Designing a minibinder against a Mesorhizobium oxidoreductase

Our target is an NAD(P)-dependent oxidoreductase of the short-chain dehydrogenase/reductase family, from an unclassified Mesorhizobium. The sequence we use may be just one domain of it.

Target: MERDLDGQRVVVVGASSGIGHAVAWEVAARGAEVVIMSRSMEKLQRASEGMPGHVRLHAADMRDAVGVANALADYDTIDHLVLTAVADELARAKPLADQTEEDVERSCDKMRGYFTVVQAAAHRL

The site is an exposed strand flanked by largely hydrophobic helices, with charged residues at the rim. We approach it with a 67-residue minibinder.

Starting design: GEEAVEAIISAISENSDKRHVILAFDGDDPEQRRQARESFRARFKGLAEKVTFVFFNDGGVDQEAAQ

The binder's first strand pairs with the target's backbone from Asp79 to Leu83. Its first helix lies against the target's Ile19 and Val23, and its second against Phe115 and Val118. Every structure and outcome here is a computer prediction, with binding judged by how a model rates the interface rather than by experiment. Each round alters the current lead, initially this starting design, and substitutions always name binder residues.

We begin with Ile22 to Leu and Phe40 to Thr. Ile22, on the pairing strand, touches the target's Val82, while Phe40, in the second helix, meets its Phe115 and Val118. By the model, this variant is less likely to bind. Leu22 keeps the old contacts but Thr40 holds none steadily, so losing the ring is the likelier cause.

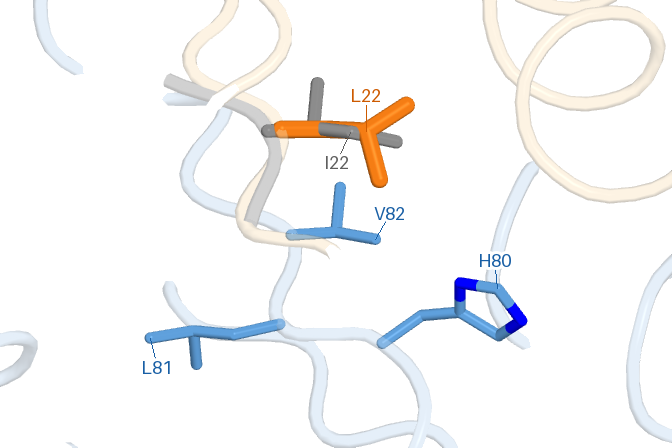
Ile22 to Leu near the target's His80, Leu81 and Val82, with the old side chain gray, the new one orange and target residues blue. Each close-up shows one of several predicted models, with close polar atoms joined by dashes; a bond that most other predictions lack is treated as absent in the text.

Next comes His20 to Trp, at a strand position whose backbone hydrogen-bonds to the target's Asp79 and Leu81. The model finds binding less likely. Trp20 adds contact with the target's His80, but its neighbors Arg19 and Val21 lose contacts, perhaps displaced by its bulk.

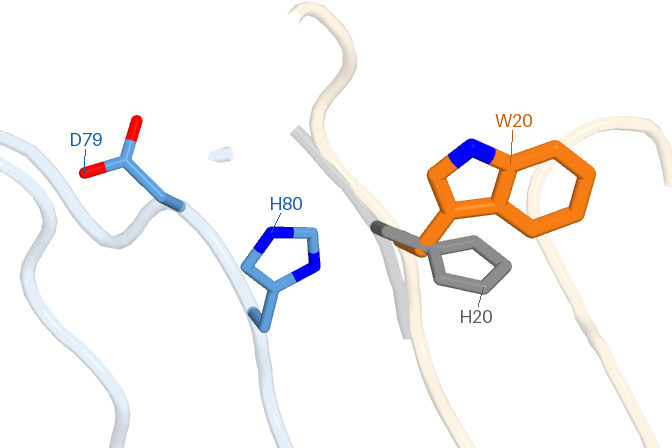
His20 to Trp beside the target's Asp79 and His80.

Round three changes Ala4 to Thr and Asn15 to Arg in the first helix, where Ala4 rests on the target's Ile19 and Asn15 grazes its His80. The predicted chance of binding falls. Both new residues touch what the old ones did, leaving the cause unclear.

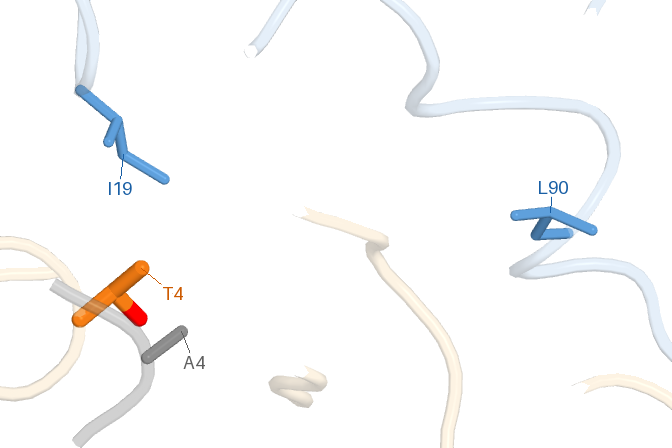
Ala4 to Thr with the target's Ile19 and Leu90.

Now we try Ile22 to Val alone, at the strand position against the target's Val82. This design is more likely to bind, by the model, and becomes the current lead. Strand pairing persists, and the binder's Ile12 now reaches Val82 too. Valine suits strands, and its smaller size may let the helix settle closer.

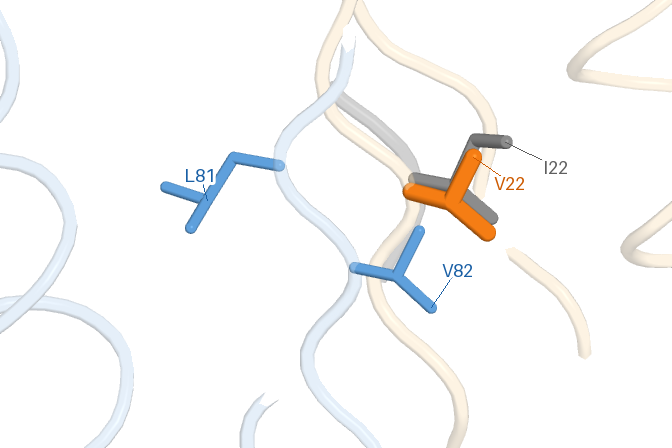
Ile22 to Val by the target's Leu81 and Val82.

One position along, Leu23 to Met replaces a side chain lying against the target's Leu83 and Tyr114. Binding is about as likely as before in the model, so Leu23 stays. Methionine additionally reaches the target's Phe115, but its flexibility may offset that gain.

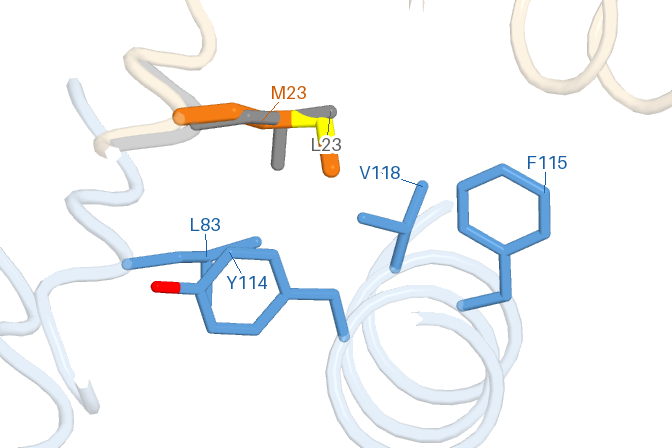
Leu23 to Met among the target's Leu83, Tyr114, Phe115 and Val118.

Round six takes Gln32 to Asn and Phe40 to Leu in the second helix. Gln32 brushes the target's Ser107, and Phe40 covers its Phe115 and Val118. The model makes this variant far less likely to bind. Asn32 has no lasting contact, and Leu40 loses Val118. Leucine may be too small for this patch, although the substitutions are not separated.

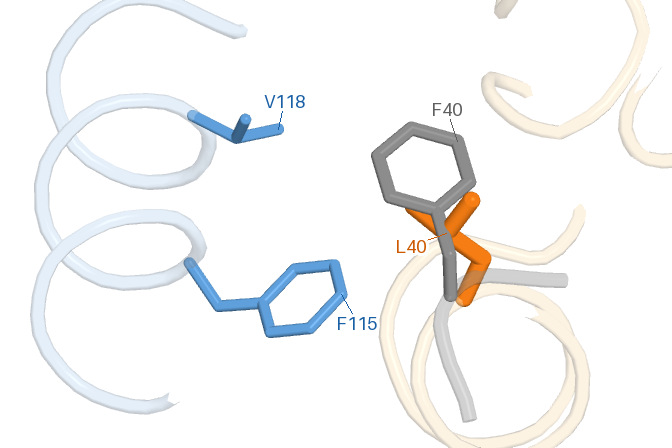
Phe40 to Leu against the target's Phe115 and Val118.

At the rim, we combine Ser13 to Arg with Ser16 to Thr. Ser13, in the first helix, hydrogen-bonds to the target's Asp4 and Arg30, and Ser16, in the following loop, makes a backbone hydrogen bond with its Gln8. Binding becomes more likely, by the model, and both enter the current lead. Arg13 forms salt bridges with the target's Glu2 and Asp4, while Thr16 leans on Gln8. Those bridges plausibly outweigh repulsion from Arg30, though either substitution could be responsible.

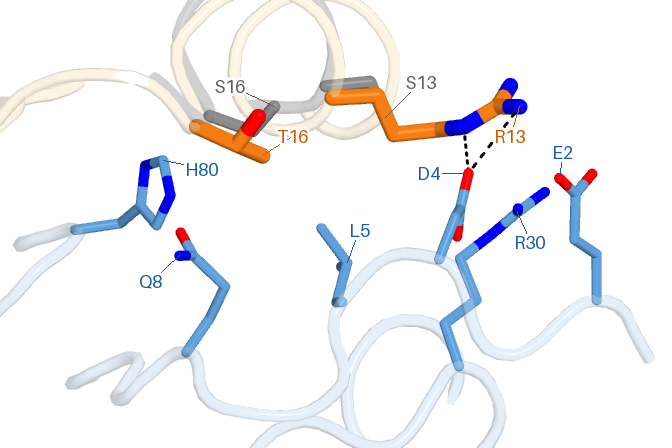
Ser13 to Arg and Ser16 to Thr near the target's Glu2, Asp4, Gln8 and Arg30.

Then come Ile12 to Trp and Val22 to Asp. Both old residues touch the target's Val82, and Ile12, from the first helix, also meets its Leu5 and His80. The pair is predicted to be much less likely to bind. Trp12 reaches the target's Val10 and Val27, but the helix loses contacts with Ile19 and Val23. The large ring may push it aside, and burying Asp22 against valine is probably costly.

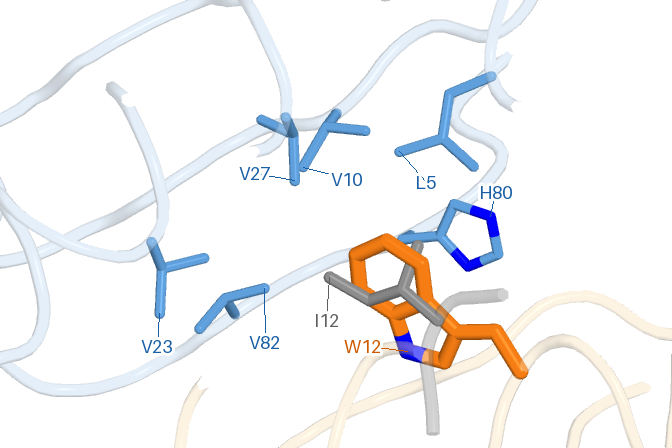
Ile12 to Trp amid the target's Leu5, Val10, Val27, His80 and Val82.

Round nine pairs Phe40 to Asp with Phe44 to Trp. Both rings sit on the target's Phe115 and Val118, and Phe44, in a loop, also touches its Gln119. Modelled binding is less likely. Trp44 trades Gln119 for Tyr114, while Asp40 finds no stable partner. A carboxylate seems poorly suited to this oily surface.

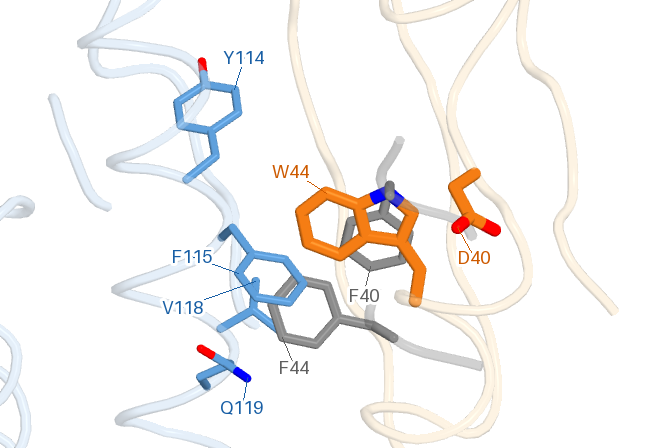
Phe40 to Asp and Phe44 to Trp by the target's Tyr114, Phe115, Val118 and Gln119.

We turn to Arg13 to Ala and Leu47 to Glu. Arg13 bridges to the target's Glu2 and Asp4, and Leu47, in the third helix, contacts its Leu125. The likelihood of binding drops sharply in the model. Neither replacement does more than skim the target, so lost charge pairing and lost hydrophobic contact may both contribute.

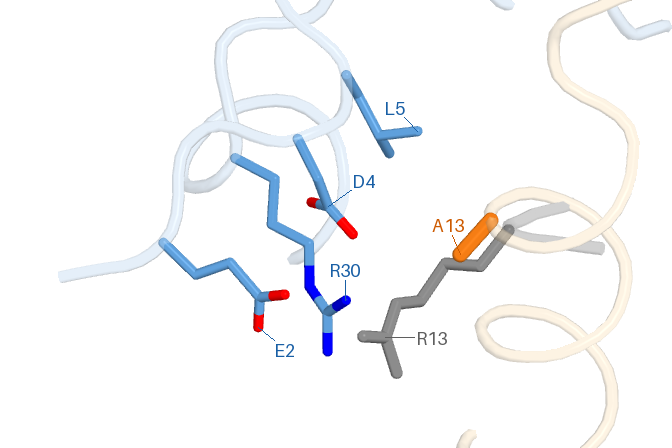
Arg13 to Ala near the target's Glu2, Asp4, Leu5 and Arg30.

Phe25 to Tyr arrives with Ala36 to Val. Phe25, on the first strand, touches the target's Met111 and Tyr114, while Ala36, in the second helix, scarcely reaches Met111. The model sees binding as about equally likely, and neither is kept. Tyr25 loses steady contact as Val36 settles against Met111, so the effects may cancel.

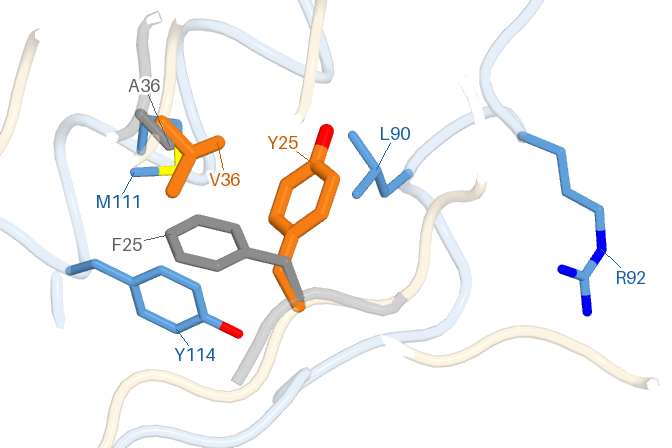
Phe25 to Tyr and Ala36 to Val around the target's Met111 and Tyr114.

Round twelve tests Asn15 to Arg alone, where the first helix grazes the target's His80. The design is far less likely to bind, by the model. Arg15 also hardly touches His80, but the binder's Ile12 loses the target's Val82 and Thr16 loses its Gln8. Arginine may disturb the helix end, which could also account for round three.

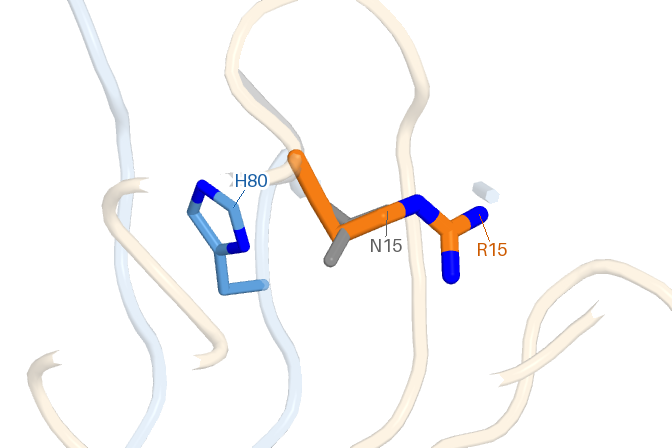
Asn15 to Arg beside the target's His80.

Next are Asp26 to Glu and Gln63 to Met. Asp26, in a loop, just brushes the target's Arg92, and Gln63, on the third strand, has no regular partner. The predicted likelihood of binding holds roughly level, so the current lead stands. Glu26 reaches the target's Leu90 and Ala93, apparently to little benefit, and Met63 stays unengaged.

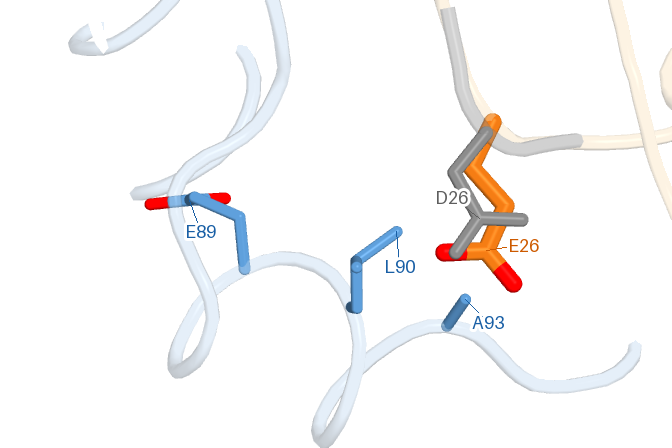
Asp26 to Glu near the target's Glu89, Leu90 and Ala93.

Round fourteen brings Arg13 to Lys and Ala24 to Gly. Arg13 pairs with the target's Glu2 and Asp4, while Ala24, on the pairing strand, bonds to its Leu83 and Tyr114 and touches Thr84. By the model, binding is much less likely. Lys13 retains the bridge to Asp4 but not Glu2. Gly24 loses Thr84 and may also loosen the strand.

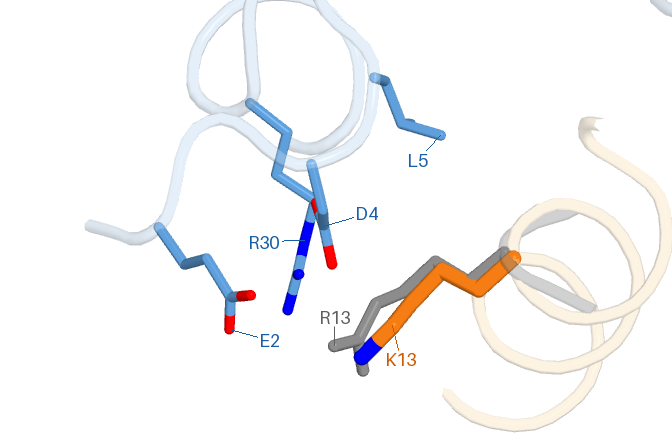
Arg13 to Lys with the target's Glu2, Asp4, Leu5 and Arg30.

Ala24 to Lys, by itself, replaces that methyl group against the target's Thr84. This variant is less likely to bind in the model. Lys24 keeps the backbone bonds and reaches the target's Ile19, but the binder's Ala4, Ile9 and Ile12 lose contacts. The long, charged chain probably crowds the first helix.

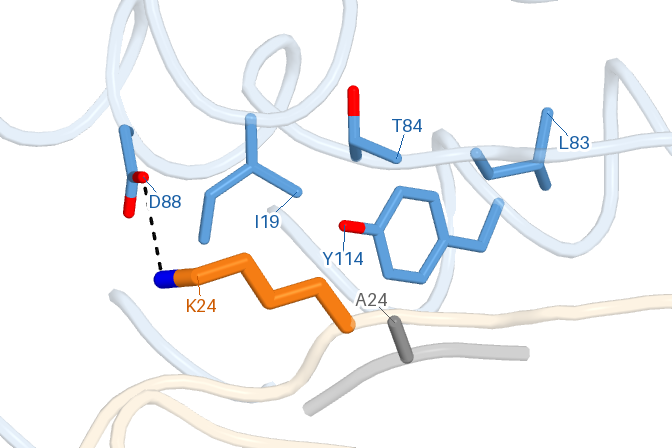
Ala24 to Lys among the target's Ile19, Leu83, Thr84 and Tyr114.

Arg13 to Lys returns, now with Ser39 to Asn. Arg13 engages the target's acidic rim, and Ser39, in the second helix, touches its Phe115. The model rates binding far less likely. Asn39 still meets Phe115, while Lys13 again misses Glu2. Lysine is the shared suspect, since it spans neighboring carboxylates less readily than arginine, but it is never tested alone.

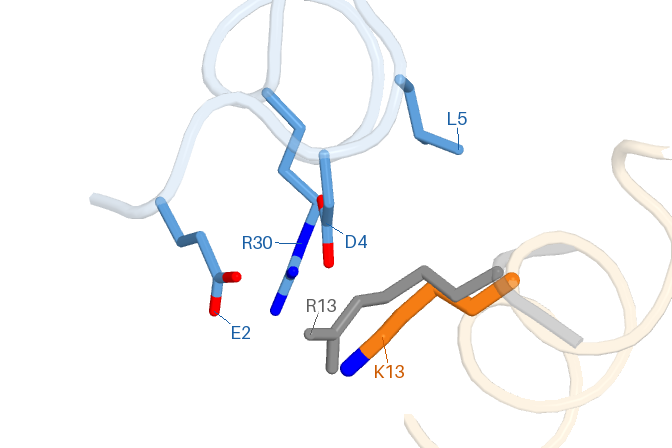
Arg13 to Lys facing the target's Glu2, Asp4 and Arg30.

Round seventeen joins Thr16 to Arg with His20 to Ser. Thr16 rests on the target's Gln8, while His20 pairs with its strand and both presses against and hydrogen-bonds to His80. The result is more likely to bind, by the model, and becomes the current lead. Arg16 makes a backbone hydrogen bond with Gln8, and Ser20 keeps the strand pairing and the bond to His80. Less bulk at position 20 may help, as may positive charge near the acidic rim.

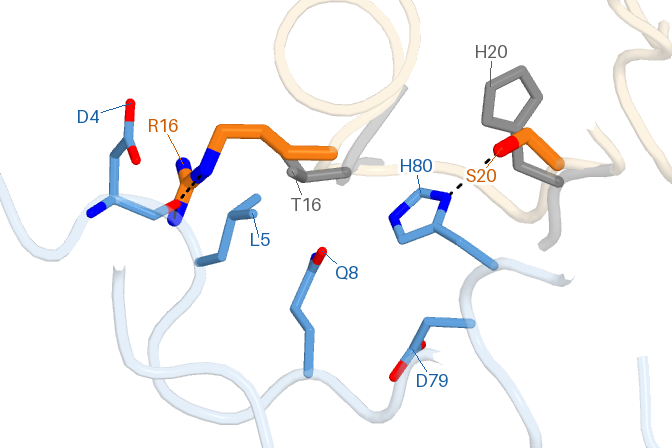
Thr16 to Arg and His20 to Ser near the target's Asp4, Gln8, Asp79 and His80.

Lys18 to Gln alters a loop residue that only skims the target's Asp79 and His80. Binding comes out less likely in the model. Gln18 sits just as loosely, so its contacts offer no explanation, though a longer-range attraction to Asp79 may be lost.

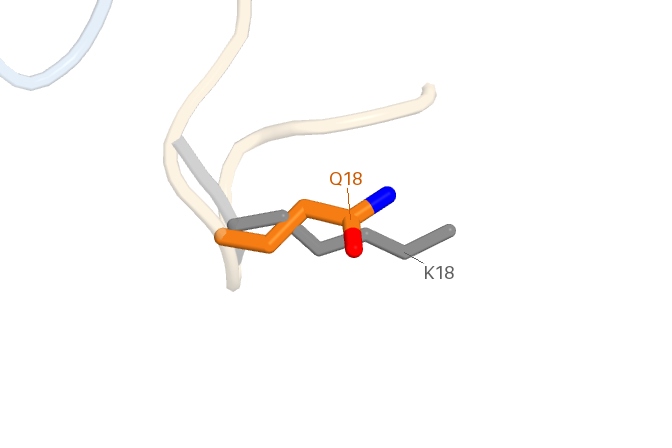
Lys18 to Gln, with no target residue close enough to draw.

The best design is therefore that of round seventeen, carrying Arg13, Arg16, Ser20 and Val22. It has a confidently predicted interface and, by the model, is far more likely to bind than the start.

Final design: GEEAVEAIISAIRENRDKRSVVLAFDGDDPEQRRQARESFRARFKGLAEKVTFVFFNDGGVDQEAAQ

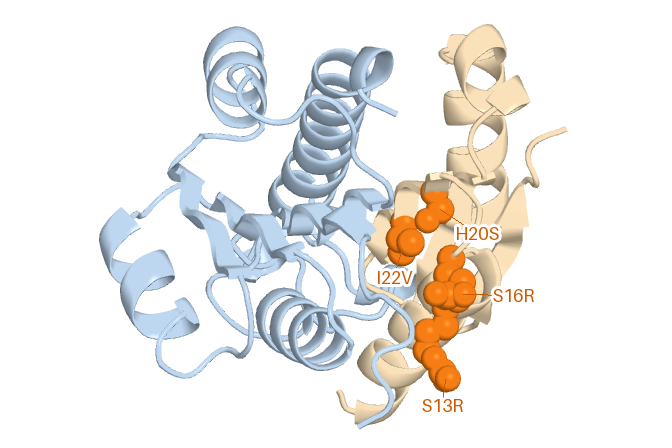
The final complex, with the target pale blue, the binder pale orange and side chains differing from the start as orange spheres.

What does this target want? The predictions favor a binder strand, positions 20 to 24, paired with the target's Asp79 to Leu83 and carrying compact side chains: serine at 20, valine at 22 and alanine at 24. On one side, the binder's Ala4, Val5, Ile8, Ile9 and Ile12 supply a hydrophobic helix face. On the other, its Phe40, Phe44 and Leu47 cover the target's Phe115, Val118 and Leu125, with leucine or methionine acceptable at binder position 23. Near the acidic rim, the favored designs have arginine at 13 and 16 and lysine at 18.

The predictions argue against tryptophan at binder position 20, lysine at 24, arginine at 15 and glutamine at 18. More tentatively, because these come only in pairs, they disfavor replacing Phe40 or Arg13, enlarging Ile12, and putting acidic side chains against hydrophobic surfaces.